# Side-chain swaps in a minibinder against a Chryseobacterium peptidase-domain protein

The target is a peptidase S24/S26A/S26B/S26C domain-containing protein from the Chryseobacterium group.

Target sequence: MEKIKEPLANMQMLPLLSDGRRFYVQLHDSIANGFPSPADDFEGRKISLDERYLAKPESTFVGRASGMSNAPYILPGDFLIIRTDLQPGPNELAVFYVPGDGFTAKIFDAEFKCLRPLNPSFPVLPLADFDYTETRGVIRAIFREIDNLLTMDYAELMTDRK

Starting binder sequence: MDIMNIFKLAQTDPEKAKQELEELEREGLLSPEMVKKAVDEIFKTKDAEAQQPIMEEAVEEVFRRKRER

Backbone model:
């Protein structure tokens, strides 16, 4: 089966900056019994994407994806939330620095010692083929703008190209 | 300080980032030429995307020099 080739580098690593502002939705807690509790009136129940995904800004970078090796799960233009303080477990999606190429998002396959793309049309990359790679964090979330999704041609993004 | 975190620091405190780059130079992890390039870039722009090529070059040099030690 022929595999699609593209540059190994498929993302940028952008620093996360914080000015201390938070955005959140306040929930009424204790809905199960119909009454809010006094503890929930202050800080009990909030949904904040910042708190969920950006709680450690000093250890967080935002990736900007390019290329197709992780399509359709990661598409060009997607933003990735990357925790640089974490090491990937087996079969987790992570960022690797590949000397001479740059940053790449891949599945770390410890059993077979390779980097695996999420798109099976692209080659698996044996770690033995590299002088050295360095893990640069674990991908915790993907943010995609809807306009980007609505304008993409998934057939062109996912198919064998001439 | 890790080289990627130096470029993050540069976004808010470029003078301190310069000091950290100079420390990597003193440790033998960056050449004087690489430090000059990086310092010029962090004072030229705050655009993190524009800084990517210089940051990647610095990452590669630190990485290569660590393996030589």
């Amino acid at each position: 089966m022929e595999k699609i080739k593209e540059p190994l580098a498929n993302m940028q690593m952008l620093p996360l900056l914080s000015d201390g502002r938070r955005f959140y939705v306040q929930l009424h807690d204790s809905i199960a019994n119909g009454f809010p509790s006094p503890a929930d009136d202050f800080e009990g129940r909030k949904i904040s994407l910042d708190e969920r995904y950006l709680a450690k800004p000093e250890s967080t970078f935002v990736g900007r994806a390019s290329g197709m090796s992780n399509a359709p799960y990661i598409l060009p233009g997607d933003f990735l939330i990357i925790r640089t303080d974490l090491q990937p477990g087996p079969n987790e999606l992570a960022v690797f620095y590949v000397p001479g190429d740059g940053f790449t998002a891949k599945i770390f396959d410890a059993e077979f010692k390779c980097l695996r793309p999420l798109n099976p049309s692209f080659p698996v990359l044996p770690l033995a083929d590299f002088d050295y790679t360095e893990t640069r964090g674990v991908i915790r979330a993907i943010f995609r703008e809807i306009d980007n999704l609505l304008t993409m041609d998934y057939a062109e993004l996912m198919t064998d190209r001439k | 300080m890790d080289i990627m975190n130096i470029f993050k620091l540069a976004q808010t405190d470029p003078e301190k980032a310069k000091q950290e780059l100079e420390e990597l130079e003193r440790e033998g992890l960056l050449s004087p030429e690489m430090v000059k390039k990086a310092v010029d870039e962090i004072f030229k722009t705050k655009d993190a995307e524009a800084q990517q090529p210089i940051m990647e070059e610095a990452v590669e040099e630190v990485f290569r020099r660590k393996r030589e030690r």

All structures and binding changes here are computed predictions rather than measurements.

## Trial 1

The starting binder is the first reference. Its N5, in helix 1, only grazes target E58 and F61. What is the predicted binding outcome of N5R?

Result: No meaningful shift, so the reference stays. R5 also just brushes those residues, suggesting that its length and charge find no useful partner.

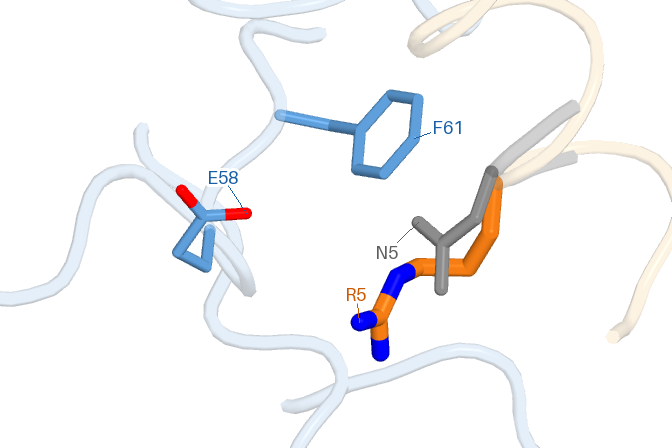
N5R beside target E58 and F61, with the old side chain gray, the new one orange and target residues blue. These views use one predicted model apiece and draw its polar contacts as dashes; some don't hold up in repeat predictions, and the text doesn't count them.

## Trial 2

Binder Q11 rests against target P15 and L17, while binder E49 touches target L14 and forms a salt bridge with R64. What verdict would you give Q11N plus E49A?

Result: Unfavourable; predicted binding goes down. No reliable pose emerges. Alanine cannot keep the salt bridge and asparagine has less reach, so either swap could be responsible.

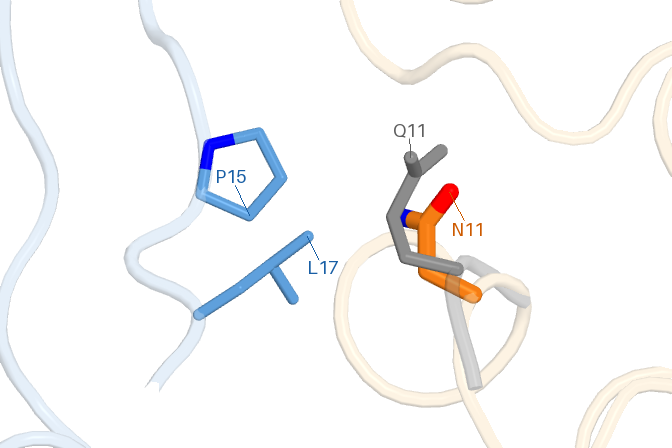
Q11N beside target P15 and L17.

## Trial 3

Binder F63, in helix 4, lies against target P99, Y132 and E134. What is the verdict on F63H?

Result: Unfavourable, with weaker predicted binding. The pose is uncertain, but the smaller, more polar histidine may cover the proline and tyrosine rings less well.

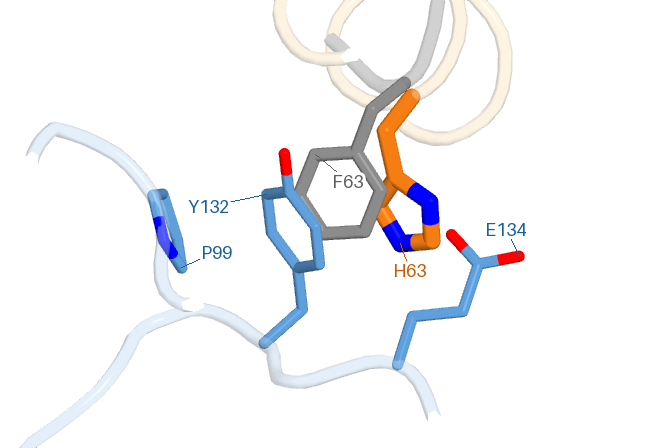
F63H with target P99, Y132 and E134.

## Trial 4

Binder K8, in helix 1, touches target P15 and F61 and hydrogen-bonds to the backbone of P57, E58 and T60. Would K8Y be an upgrade for binding?

Result: No, a predicted downgrade. The variant cannot be placed reliably. A rigid ring may fit poorly where the flexible lysine reaches toward the target's backbone.

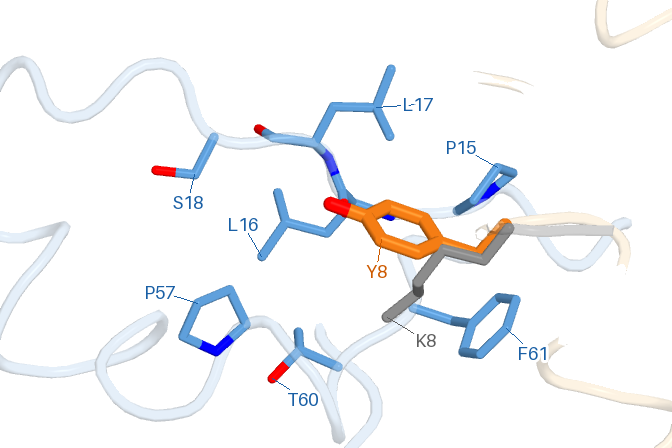
K8Y laid onto the reference pose, near target P15, P57, T60 and F61.

## Trial 5

Binder E60, in helix 4, touches target Y97 and P99 and hydrogen-bonds to Y97 and the G100 backbone. What binding outcome is expected for E60N?

Result: Likely impaired relative to the reference. The new contacts are uncertain, but a neutral amide may accept these hydrogen bonds less well than a carboxylate.

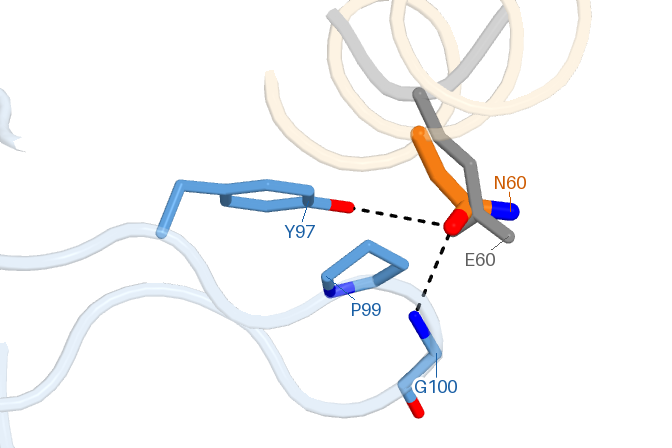
E60N with target Y97, P99 and G100.

## Trial 6

Binder K8 touches target P15 and F61 and bonds to the nearby backbone, while binder M55, in helix 4, meets target F103. What would K8I plus M55G do to binding?

Result: Probably little change, though this prediction comes without a trustworthy pose, and the reference stays. The earlier contacts do not explain why losing both the lysine's amine and the methionine side chain costs so little.

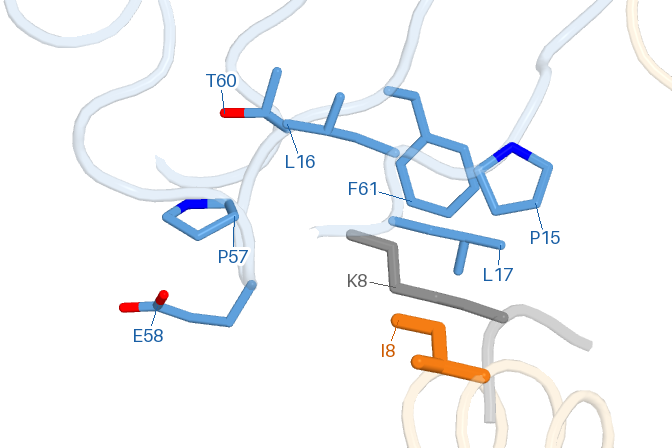
K8I laid onto the reference pose, near target P15, P57, E58, T60 and F61.

## Trial 7

Binder M4, in helix 1, nestles among target M13, F61, F103 and R136. What is the predicted binding outcome of M4Y?

Result: A reduction, with no dependable pose. Flexible methionine may fit between these strand residues in a way that a broad ring cannot.

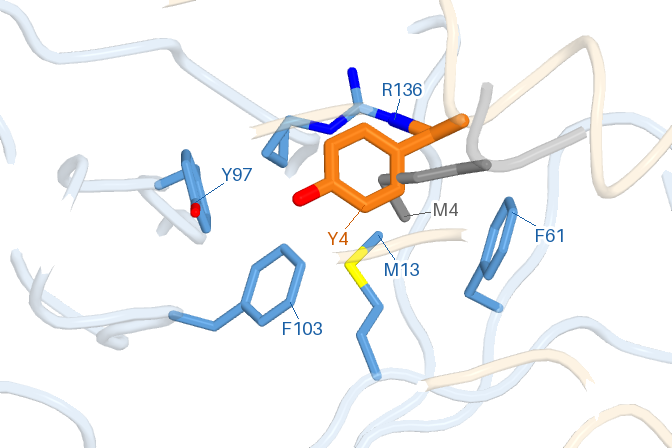
M4Y among target M13, F61, F103 and R136.

## Trial 8

Binder V59, in helix 4, touches target Y97. What verdict would you give V59M?

Result: Favourable; predicted binding goes up, and this becomes the reference. M59 reaches both Y97 and F103 on the target. Spanning two rings apparently outweighs the packing lost between binder E60 and target Y97, and between binder R67 and target Y132.

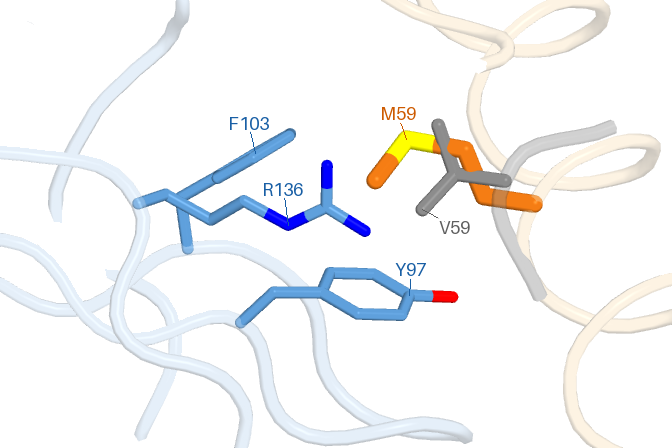
V59M with target Y97, F103 and R136.

## Trial 9

Binder M4 still sits among target M13, F61, F103 and R136. What is the verdict on M4F?

Result: Unfavourable, with far weaker predicted binding and an uncertain pose. Both aromatic swaps lose here, which points to the ring's bulk or rigidity more than to tyrosine's hydroxyl.

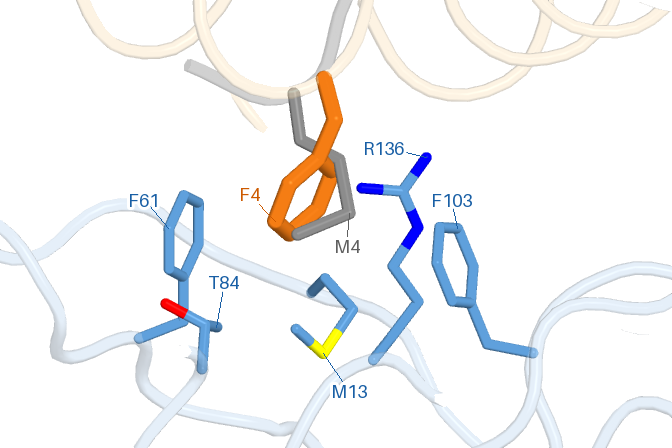
M4F among target M13, F61, F103 and R136.

## Trial 10

Binder K8 contacts target P15, F61 and the backbone around P57, while binder M59 spans target Y97 and F103. Would K8W plus M59F be an upgrade?

Result: No, a large predicted downgrade. No clear pose emerges. Either new ring could crowd its site, and their effects cannot be separated.

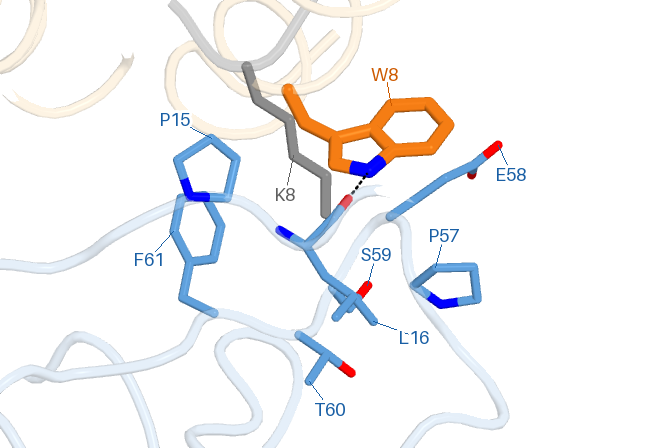
K8W with target P15, P57, E58, T60 and F61.

## Trial 11

Binder M59 lies across target Y97 and F103. What binding outcome is expected for M59L?

Result: Likely impaired relative to the reference. L59 touches the same rings, and binder E56 and R67 gain contact with target Y97 and Y132, respectively, so the contacts do not explain the drop. Perhaps an unbranched chain fits more comfortably.

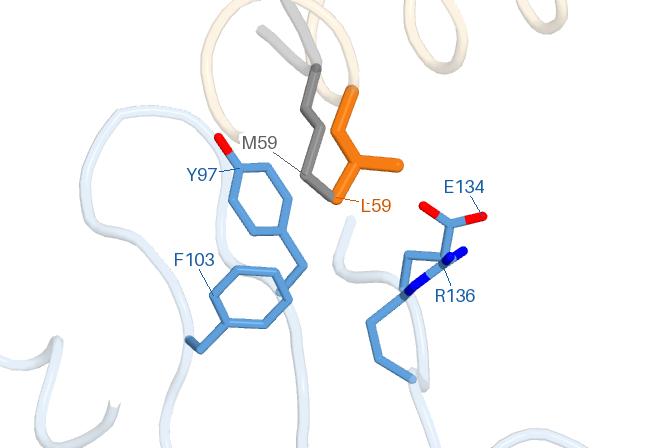
M59L with target Y97, F103, E134 and R136.

## Trial 12

Binder Q52, in helix 4, touches target Q12 and L14 and hydrogen-bonds to the M13 backbone. What would Q52F do to binding?

Result: It is predicted to improve, and the swap joins the reference. F52 lies against target Q12, M13 and F103, while binder A48 picks up target L14. Covering this largely nonpolar surface probably repays the lost hydrogen bond.

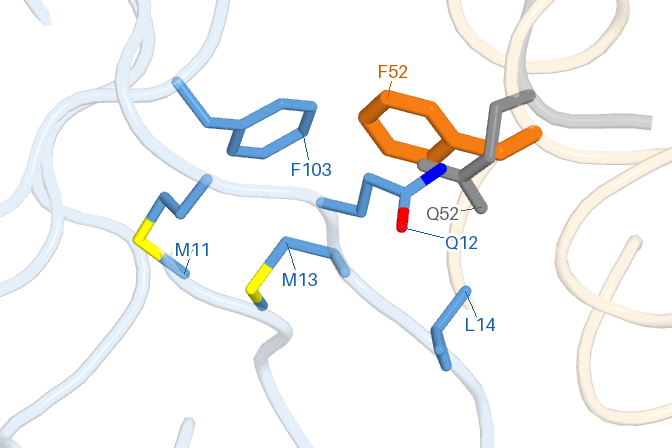
Q52F with target Q12, M13, L14 and F103.

## Trial 13

Binder A48, in helix 4, sits against target L14 and P15. What is the predicted binding outcome of A48G?

Result: A large reduction, with no reliable pose. Glycine removes the methyl group that makes these contacts and may also loosen the helix.

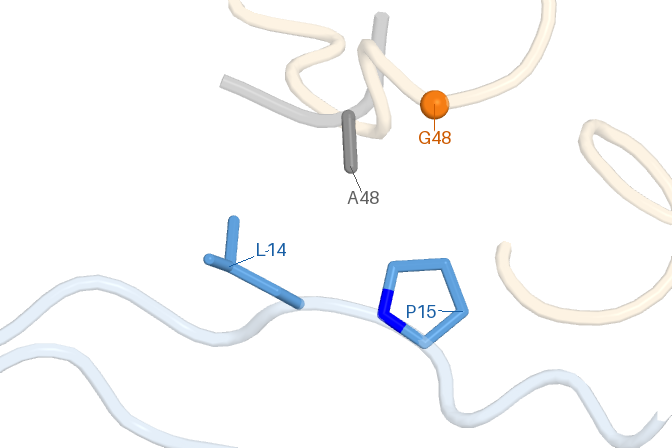
A48G laid onto the reference pose, beside target L14 and P15.

## Trial 14

Binder N5 makes only glancing contact with target F61. What verdict would you give N5F?

Result: Favourable; predicted binding rises, and the reference takes on F5. It now packs against target F61, probably supplying a nonpolar contact that neither asparagine nor arginine makes well.

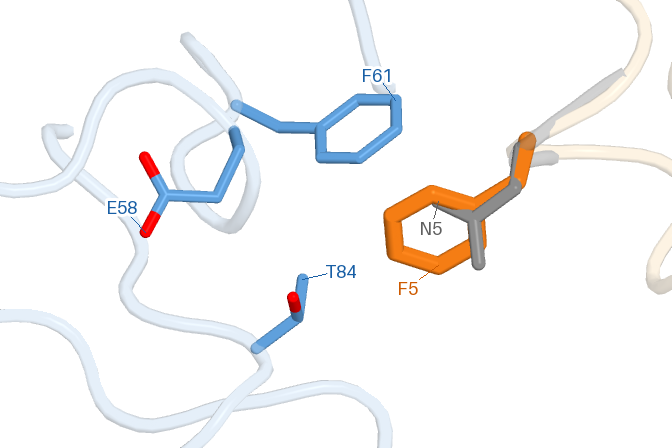
N5F with target E58, F61 and T84.

## Trial 15

Binder F63 rests on target P99 and Y132. What is the verdict on F63Y?

Result: Neutral. Predicted binding is about the same, and the reference keeps F63. Y63 has the same partners, so its hydroxyl seems to add little.

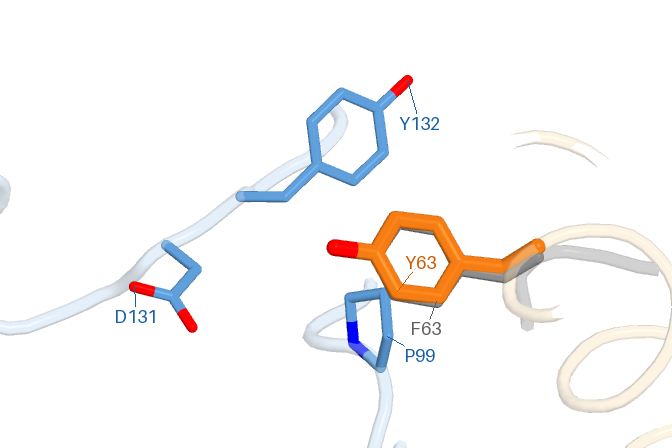
F63Y with target P99, D131 and Y132.

## Trial 16

Binder F63 again starts against target P99 and Y132. Would F63W be an upgrade?

Result: No, the prediction is more of a wash, and F63 stays. W63 keeps both partners. Binder R67 gains a salt bridge with target D131, while binder E60 loses contact with target P99 and G100, changes that may offset each other.

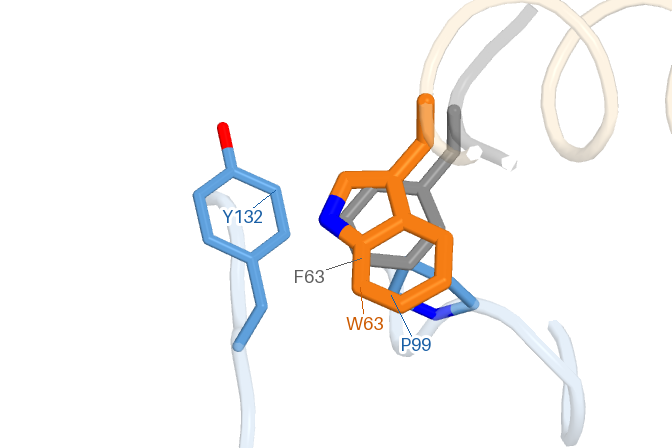
F63W with target P99 and Y132.

## Trial 17

Binder Q11, in helix 1, touches target L17. Binder E60 touches target P99 and hydrogen-bonds to the G100 backbone and, through its own backbone, to Y97. What binding outcome is expected for Q11M plus E60D?

Result: Likely improved, and both swaps enter the reference. Binder M11 offers target L17 a more hydrophobic partner. Binder D60 leaves target P99 but keeps both hydrogen bonds and adds another to Y97. Either swap could account for the gain.

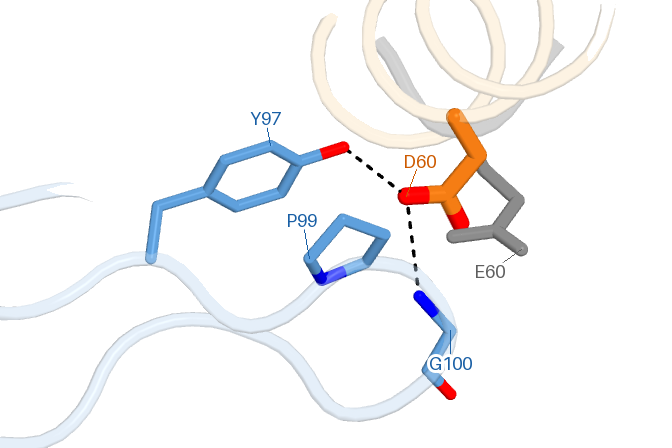
E60D with target Y97, P99 and G100.

## The final design

The best design carries N5F, Q11M, Q52F, V59M and E60D. Its predicted binding is far better than the starting binder's, and its interface is modelled with confidence.

Final sequence: MDIMFIFKLAMTDPEKAKQELEELEREGLLSPEMVKKAVDEIFKTKDAEAQFPIMEEAMDEVFRRKRER

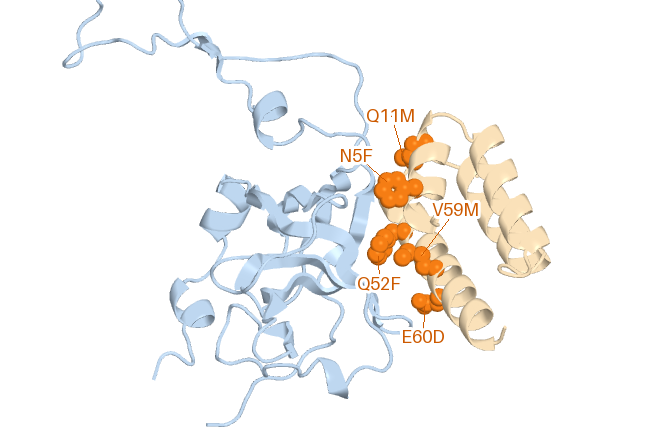
The final complex, with the target pale blue, the binder pale orange and side chains that differ from the start as orange spheres.

## What this target wants

The predictions favour hydrophobic coverage of the target's strands by binder helices 1 and 4. The clearest gains come from binder F5 against target F61, binder F52 against target M13 and F103, and binder M59 across target Y97 and F103.

Shape appears to matter too. The binder does better with methionine than aromatic rings at position 4, methionine than leucine at 59, lysine than tyrosine at 8, and alanine than glycine at 48. Position 63, facing target P99 and Y132, accepts phenylalanine, tyrosine or tryptophan, but histidine is best avoided.

Among polar contacts, the predictions favour an acid over asparagine at binder position 60, beside target Y97 and G100. Aspartate there and methionine at 11 are supported only as a pair. The final binder also keeps salt bridges from D2 and E49 to target R136 and R64, respectively, though neither binder residue is swapped alone.